Side-chain substitutions in a minibinder against VapC

The binder covers a patch of the tRNA(fMet)-specific endonuclease VapC, from the Terrabacteria group, that centres on one helix. Exposed leucines lie there beside a glutamate, an arginine and a glutamine, and the flanking loops and the end of a neighbouring helix form the rim. The 64-residue minibinder lays its helices 1 and 2 across this surface.

Target sequence: MYLLDTDHITLLARSGEEGERIRQRVLLAPEGEVSASIVSYEEQMRGWLAQLNRISAVNQQAIYYTRLEENLRFYNQIPLISFDTAVVEQFQALWVQRIRIGTMDLKIAATALAHDATLLTRNAKDFSKVPGLRLEDWSIGLPE

Starting binder sequence: SAYEARFYEKIAFYMRRYAERGEGEDIADFALFSAEYFVADSRNPAYVRELRRLIRLVRAKLAQ

A model of the two together, with the target as the first chain:
């Protein structure tokens, strides 16, 4: 089982080599094995809402509503993991160990641990601090 | 190549299953982006021809 981090989700939505590497690996993986976290959805939504709050001219808002729609459609295309009791317990275990990464990243790491998933990330520097977490970067190299 | 054949077979399977049986809409819709990338990049005329057919069928069905 694999869990995309927020940056992998951002990259796979783009045209270009990095995004296509991720998309191809998702498609080559067994069906249902690659998932996203509701926490990544929250993180991206907060970014789009912040952009809309800065725009006063209503005619300039239409493109951001289109991007929100595209974001929603993406999260409907792949399995989405809830932030449930099992994930909360993993988060609390990591918290008492004083793992020093961002709170959103710690929630994503807890999600991966609760589901025994390999986290797909470009940020091995931070996530390698989490004990027992497997990491891969699907944005680099060629799929096997 | 062996990678090209394996990737073609996987995306064609998802797209064909959806086009023919209406199953796996989410993964078939996801595969459309890579199918278009593959068509632009592949040198295998049979793969390109079949994927262009499947792209049309999947898009038409998604629009329903």
């Amino acid at each position: 089982m694999y869990l995309l981090d927020t940056d992998h989700i951002t990259l796979l939505a783009r045209s270009g080599e990095e995004g296509e590497r991720i998309r191809q690996r998702v498609l080559l993986a067994p069906e249902g094995e690659v998932s996203a976290s509701i926490v990544s959805y929250e993180e991206q939504m907060r970014g789009w809402l912040a952009q809309l709050n800065r725009i006063s001219a209503v005619n300039q808002q239409a493109i951001y509503y289109t991007r929100l729609e595209e974001n929603l459609r993406f999260y409907n295309q792949i399995p989405l993991i809830s932030f449930d009791t099992a994930v909360v317990e993993q988060f609390q275990a990591l918290w008492v160990q004083r793992i020093r990464i961002g709170t959103m990243d710690l929630k994503i790491a807890a999600t991966a641990l609760a589901h025994d998933a390999t986290l797909l990330t470009r940020n091995a520097k931070d996530f390698s601090k989490v004990p027992g977490l497997r990491l891969e970067d699907w944005s680099i190299g060629l799929p096997e | 190549s062996a990678y090209e054949a394996r990737f073609y077979e996987k995306i064609a399977f998802y797209m064909r299953r959806y086009a023919e049986r209406g199953e796996g809409e989410d993964i078939a819709d996801f595969a459309l982006f890579s199918a278009e990338y593959f068509v632009a990049d592949s040198r295998n005329p049979a793969y390109v021809r079949e994927l262009r057919r499947l792209i049309r069928l999947v898009r038409a069905k998604l629009a329903q």

Every structure and every effect on binding described here is computed, not measured. Each round alters the parent, meaning the best design so far.

1. There is reason to expect that p.Phe7Leu/p.Asp29Arg makes binding much stronger. In binder helix 1, Phe7 lies against target Gln24, Leu27 and Leu28, whereas Leu7 meets only Gln24. In helix 2, Asp29 hydrogen-bonds to target Gln77, whereas Arg29 sits near the like charge of target Arg73. Binder Phe30 also shifts from target Leu27 to Phe74. These contacts do not readily explain the gain, and neither substitution can be credited alone. Both are carried forward.

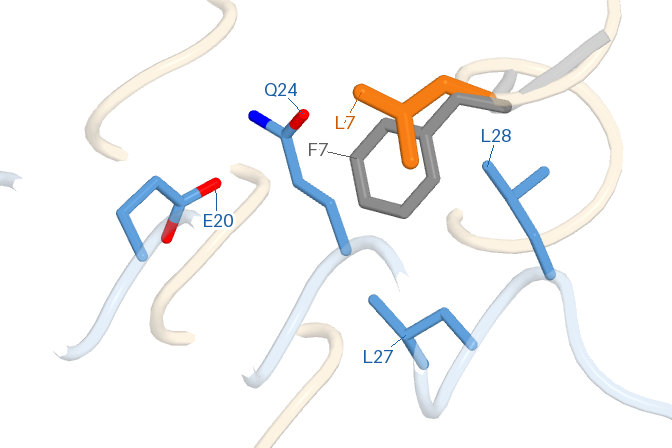
Close-up of p.Phe7Leu, with the old side chain gray, the new one orange, and target Glu20, Gln24, Leu27 and Leu28 blue. Each close-up shows one of several predicted models, with close polar atoms joined by dashes; some don't hold up in repeat predictions, and the text doesn't count them.

2. The p.Asp26Gly variant is predicted to associate with the target more readily than the parent. Binder Asp26, in helix 2, touches target Phe74 and Gln77 and makes a backbone hydrogen bond to the latter; glycine only grazes Gln77. Shedding a partly buried charge, or freeing the backbone, may outweigh the lost contacts. This variant becomes the parent.

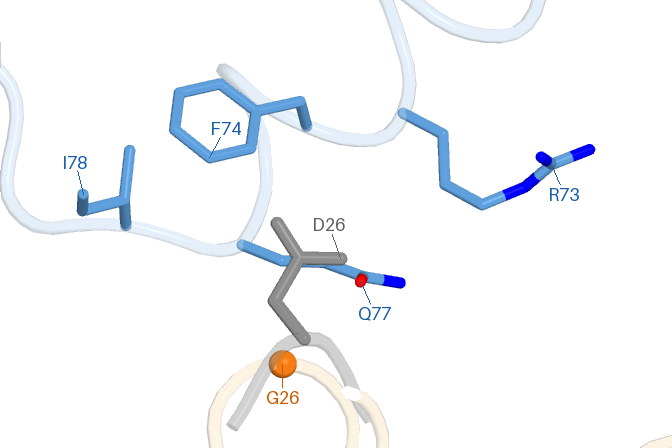
The p.Asp26Gly site with target Arg73, Phe74, Gln77 and Ile78.

3. The pair p.Tyr14Arg/p.Phe33Tyr is flagged for a large predicted loss of affinity. Binder Tyr14 rests on target Leu27 and Glu31; the arginine stays on Leu27 and hydrogen-bonds to its backbone, but leaves Glu31. Binder Phe33 covers target Arg14, Ser15 and Arg23, of which tyrosine retains only Arg23. This round alone cannot apportion the loss, and the parent stands.

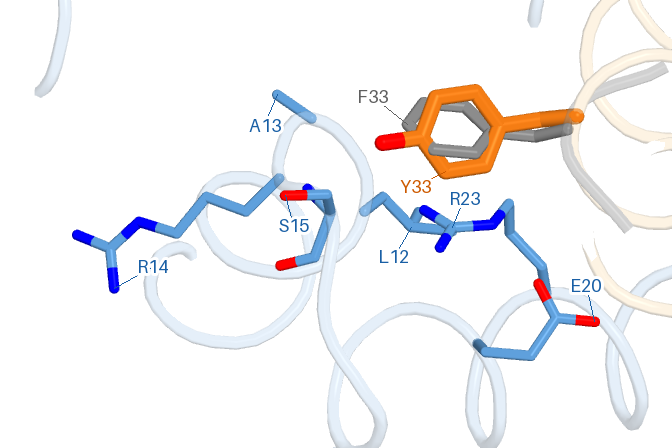
The p.Phe33Tyr site with nearby target residues, including Arg14, Ser15, Glu20 and Arg23.

4. Relative to the parent, p.Tyr3Val makes the modelled interaction weaker. Tyr3, early in binder helix 1, hydrogen-bonds to target Gln24 and leans on target Leu28 and Glu144. Valine keeps no lasting contact, probably because it is short and has no polar tip. Tyrosine is retained.

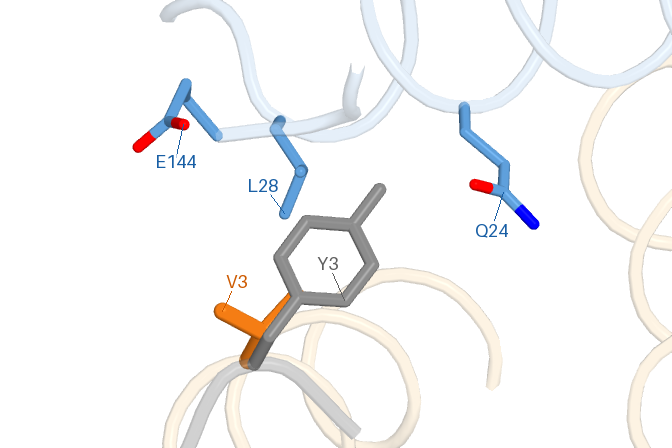
The p.Tyr3Val site with target Gln24, Leu28 and Glu144.

5. In terms of predicted binding, p.Tyr3Lys makes the binder inferior to the parent. Lysine merely brushes target Gln24 and Leu28, replacing neither the tyrosine's hydrogen bond nor its packing. Length alone seems insufficient at a position where a flat ring can cover a leucine while presenting a hydroxyl group. The parent is unchanged.

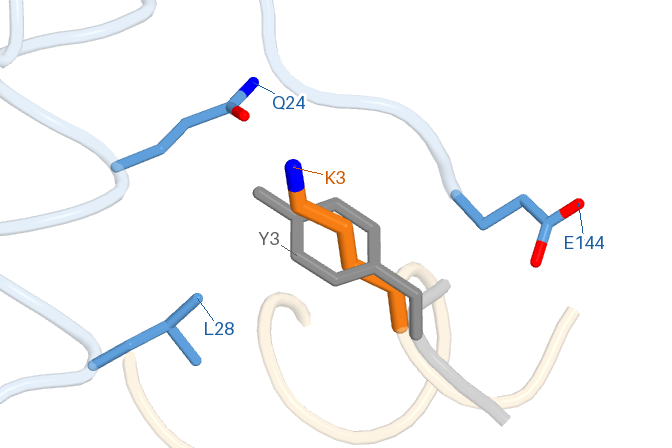
Target Gln24, Leu28 and Glu144 around p.Tyr3Lys.

6. The binder is altered by p.Ser34His, and its predicted grip is greatly loosened. Ser34, in binder helix 2, hydrogen-bonds to target Glu20. Histidine preserves that bond and also presses against target Glu20, Gln24 and Leu27. The added contact may represent crowding, with the ring wedged where a small side chain fits better. Serine stays.

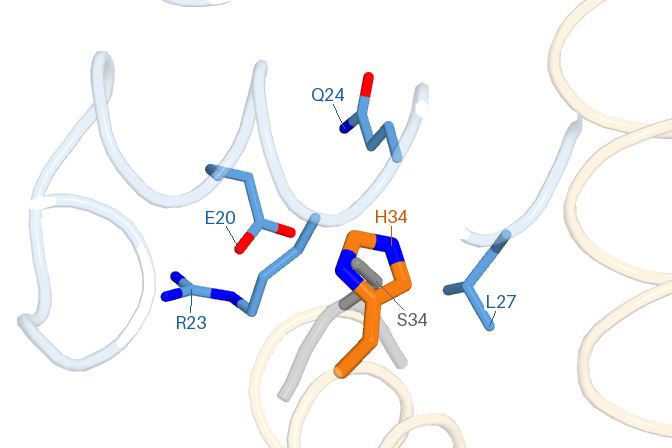
The p.Ser34His site with target Glu20, Arg23, Gln24 and Leu27.

7. There is reason to expect that p.Ser34Arg makes binding much weaker. Arginine replaces the serine's hydrogen bond with a salt bridge to target Glu20 and, like histidine, spreads onto target Gln24 and Leu27. A complementary charge apparently cannot pay for excess bulk here, and the substitution is dropped.

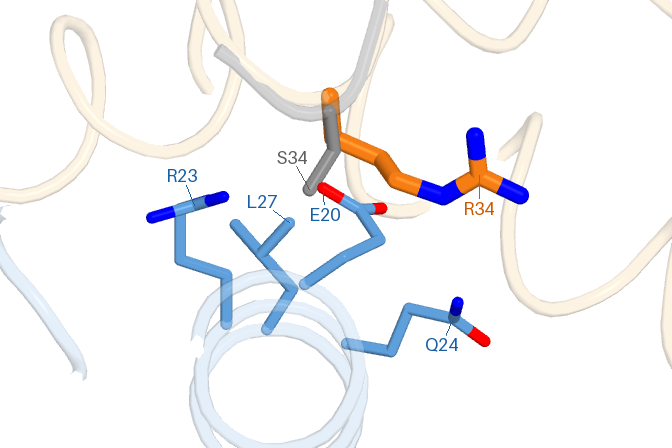
Target Glu20, Arg23, Gln24 and Leu27 around p.Ser34Arg.

8. The variant carrying p.Phe33Tyr alone is predicted to associate about as readily as the parent. The ring again gives up target Arg14 and Ser15 while staying on Arg23. Since this costs little, the loss in round 3 probably arises from p.Tyr14Arg, alone or in combination. The parent is kept.

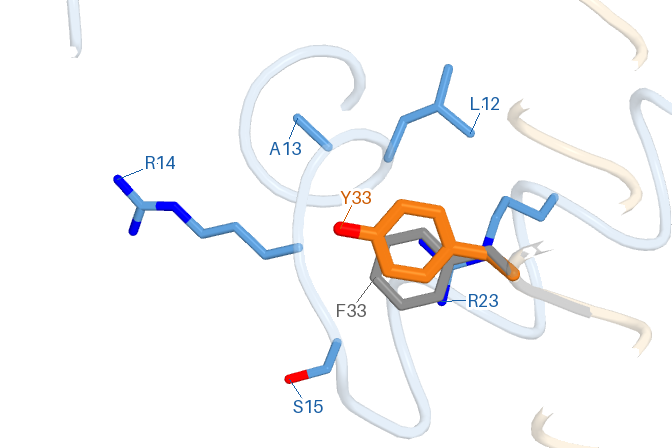
The p.Phe33Tyr site with target Leu12, Ala13, Arg14, Ser15 and Arg23.

9. For p.Tyr14Val, the prediction flags a loss of affinity. The tyrosine reaches from binder helix 1 to target Leu27 and Glu31, whereas valine makes no stable contact. Binder Lys10 also comes away from target Leu28. Hydrophobic character without the reach of the ring appears inadequate, so Tyr14 remains in the binder.

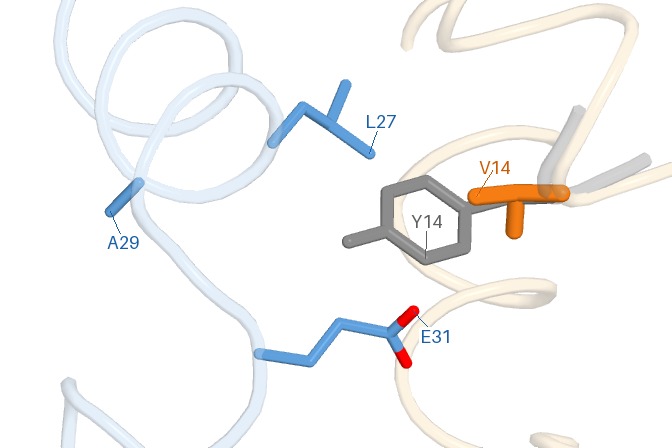
The p.Tyr14Val site with target Leu27, Ala29 and Glu31.

10. Relative to the parent, p.Ile27Leu leaves the computed interaction about as strong. Ile27, in binder helix 2, sits against the target's Leu27; the new leucine meets target Glu31 instead. Binder Tyr14 loses Glu31, while binder Phe30 gains target Leu27. The exchanges seem to balance, and isoleucine is retained.

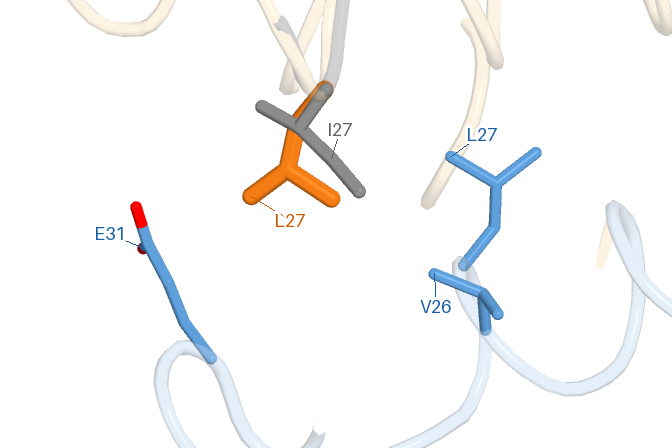
Target Val26, Leu27 and Glu31 around p.Ile27Leu.

11. As a partner for the target, the p.Tyr3Asn/p.Arg6Phe variant is expected to be far inferior to the parent. Asparagine scarcely reaches target Gln24, forfeiting the tyrosine's hydrogen bond and packing. Phenylalanine lies on target Leu28, as the arginine does, but binder Lys10 loses that leucine. Removing Tyr3 plausibly contributes, given rounds 4 and 5, although the effects are not separated. Neither substitution is kept.

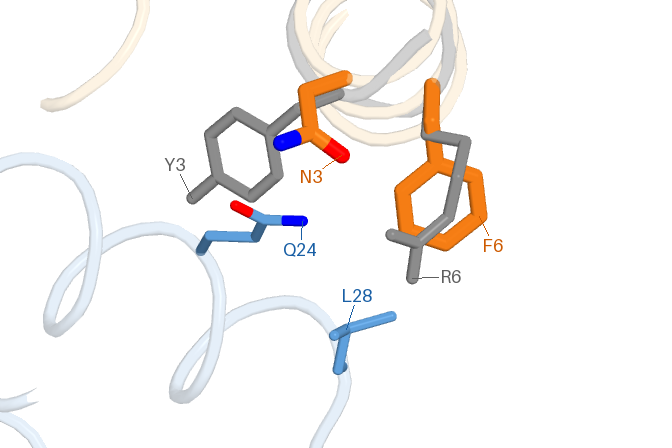
The p.Tyr3Asn/p.Arg6Phe sites with target Gln24 and Leu28, the old binder laid onto the new pose.

12. With p.Ile27Arg, the binder's modelled hold is greatly loosened. Arginine abandons target Leu27, touches target Glu31 and hydrogen-bonds to the backbone of target Val26. Leucine makes a similar shift without penalty in round 10, so the likelier cause is a long, charged side chain in a partly nonpolar space. The parent stands.

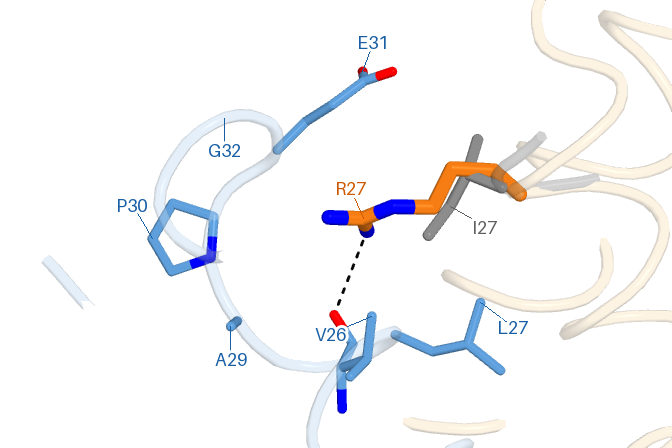
The p.Ile27Arg site with nearby target residues, including Val26, Leu27 and Glu31.

13. There is reason to expect that p.Phe33Met makes binding stronger. Methionine keeps the phenylalanine's contacts with target Arg14 and Arg23 and releases Ser15. Its flexible chain may fit the aliphatic stems of the arginines better than either aromatic ring, though the contacts alone do not establish this. The substitution is carried forward.

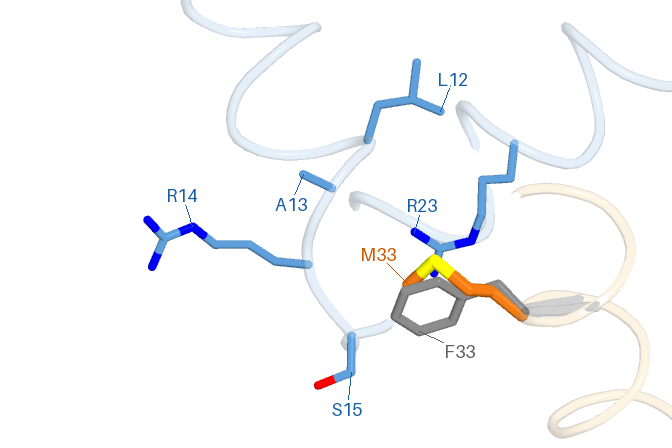
Target Leu12, Ala13, Arg14, Ser15 and Arg23 around p.Phe33Met.

14. The p.Tyr37Ala variant is computed to associate about as readily as the parent. Tyr37, in binder helix 2, lies against target Gly16 and Glu20 and hydrogen-bonds to the Gly16 backbone; alanine only skims Glu20. These rim contacts seem to add little, perhaps because water serves equally well. The parent keeps its tyrosine.

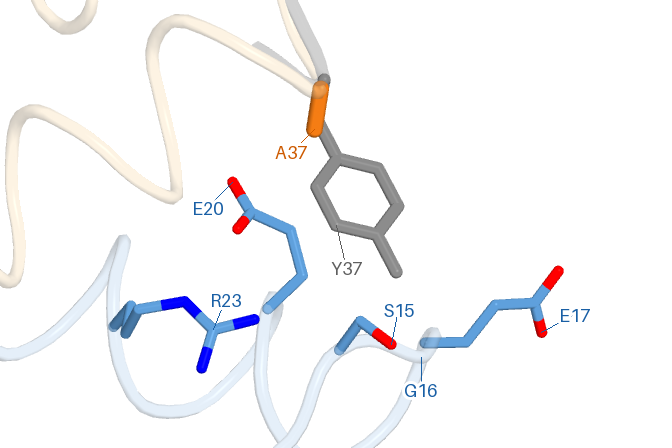
The p.Tyr37Ala site with target Ser15, Gly16, Glu17, Glu20 and Arg23.

15. The substitution p.Phe30Ile is flagged for a predicted gain in affinity. Phe30, in binder helix 2, contacts target Leu12, Arg23 and Phe74. Isoleucine keeps Leu12 and Arg23 and exchanges Phe74 for Leu27. The compact, branched side chain may nest more closely against the central target helix. This variant becomes the parent.

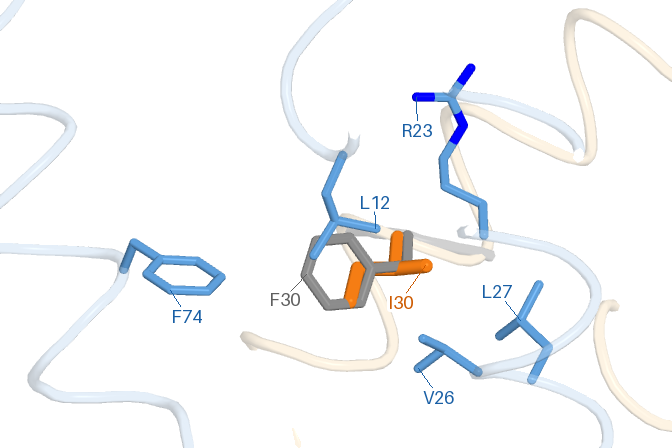
The p.Phe30Ile site with target Leu12, Arg23, Val26, Leu27 and Phe74.

16. Relative to the parent, p.Glu25Leu makes the modelled interaction neither appreciably stronger nor weaker. Binder Glu25 both touches and hydrogen-bonds to target Gln77, and leucine keeps the contact without the bond. That peripheral bond therefore appears dispensable. The substitution is not adopted.

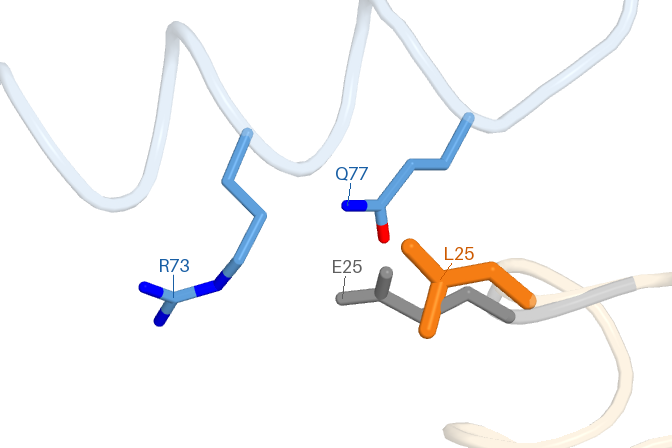
Target Arg73 and Gln77 beside p.Glu25Leu.

17. In terms of predicted binding, p.Arg6Met/p.Ile30Gly makes the binder far inferior to the parent. Methionine hardly reaches target Leu28, on which the arginine rests, and binder Lys10 loses it too. Glycine leaves only faint contact where isoleucine fills the space among target Leu12, Arg23 and Leu27, and it may also destabilize helix 2. Either substitution could be responsible, and both are discarded.

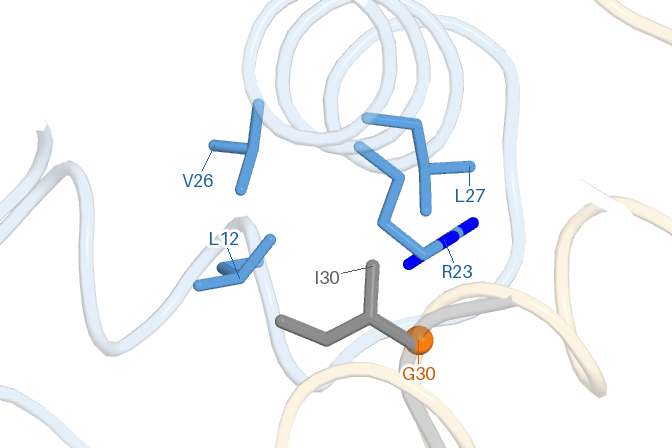
The p.Ile30Gly site with target Leu12, Arg23, Val26 and Leu27.

18. The binder is altered by p.Ala31Met, and its computed grip becomes much looser. Ala31, in binder helix 2, just grazes target Leu27, whereas methionine bears on it. In helix 1, Lys10 loses target Leu28, Tyr14 loses target Glu31, and Arg17 loses its salt bridge to Glu31. The extra bulk may lever that helix away, a cost that a new salt bridge from binder Glu25 to target Arg73 seemingly cannot offset. Alanine stays.

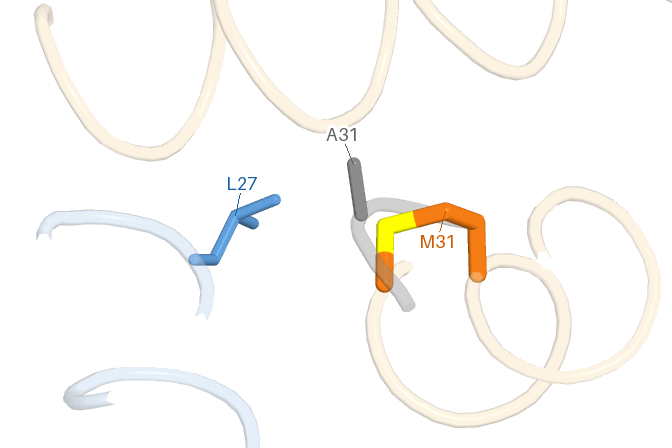
The p.Ala31Met site with target Leu27.

The best design is the variant from round 15, which carries p.Phe7Leu/p.Asp26Gly/p.Asp29Arg/p.Phe30Ile/p.Phe33Met. It is predicted to bind far better than the starting binder, and its interface is modelled with confidence.

Final binder sequence: SAYEARLYEKIAFYMRRYAERGEGEGIARIALMSAEYFVADSRNPAYVRELRRLIRLVRAKLAQ

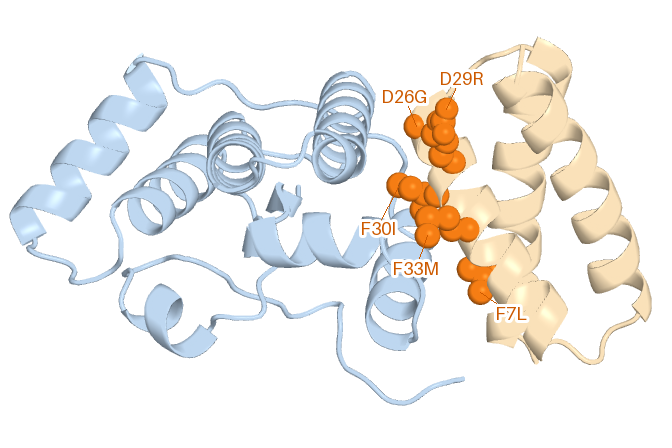
The whole final complex, with the target pale blue, the binder pale orange and the side chains that differ from the start as orange spheres.

On binder helix 1, the predictions favor tyrosine at position 3, hydrogen-bonded to target Gln24 and resting on Leu28, and tyrosine at position 14, spanning target Leu27 and Glu31. Binder Arg6 and Lys10 help cover target Leu28, and binder Arg17 pairs with Glu31, although none of these is varied alone. Binder Leu7 and Arg29 are favored as a pair, with their separate roles unresolved.

On helix 2, the predictions favor glycine at position 26 and medium-sized nonpolar side chains along the central target helix: isoleucine or leucine at 27, isoleucine at 30 and methionine at 33. Small residues suit positions 31 and 34, with alanine facing target Leu27 and serine bonding to target Glu20. Binder positions 25 and 37 each tolerate the loss of a hydrogen bond.

The changes to avoid, by these predictions, are removing the rings at binder positions 3 and 14, placing arginine at 27, and adding bulk at 31 or 34, even when the larger side chain offers new packing or a salt bridge.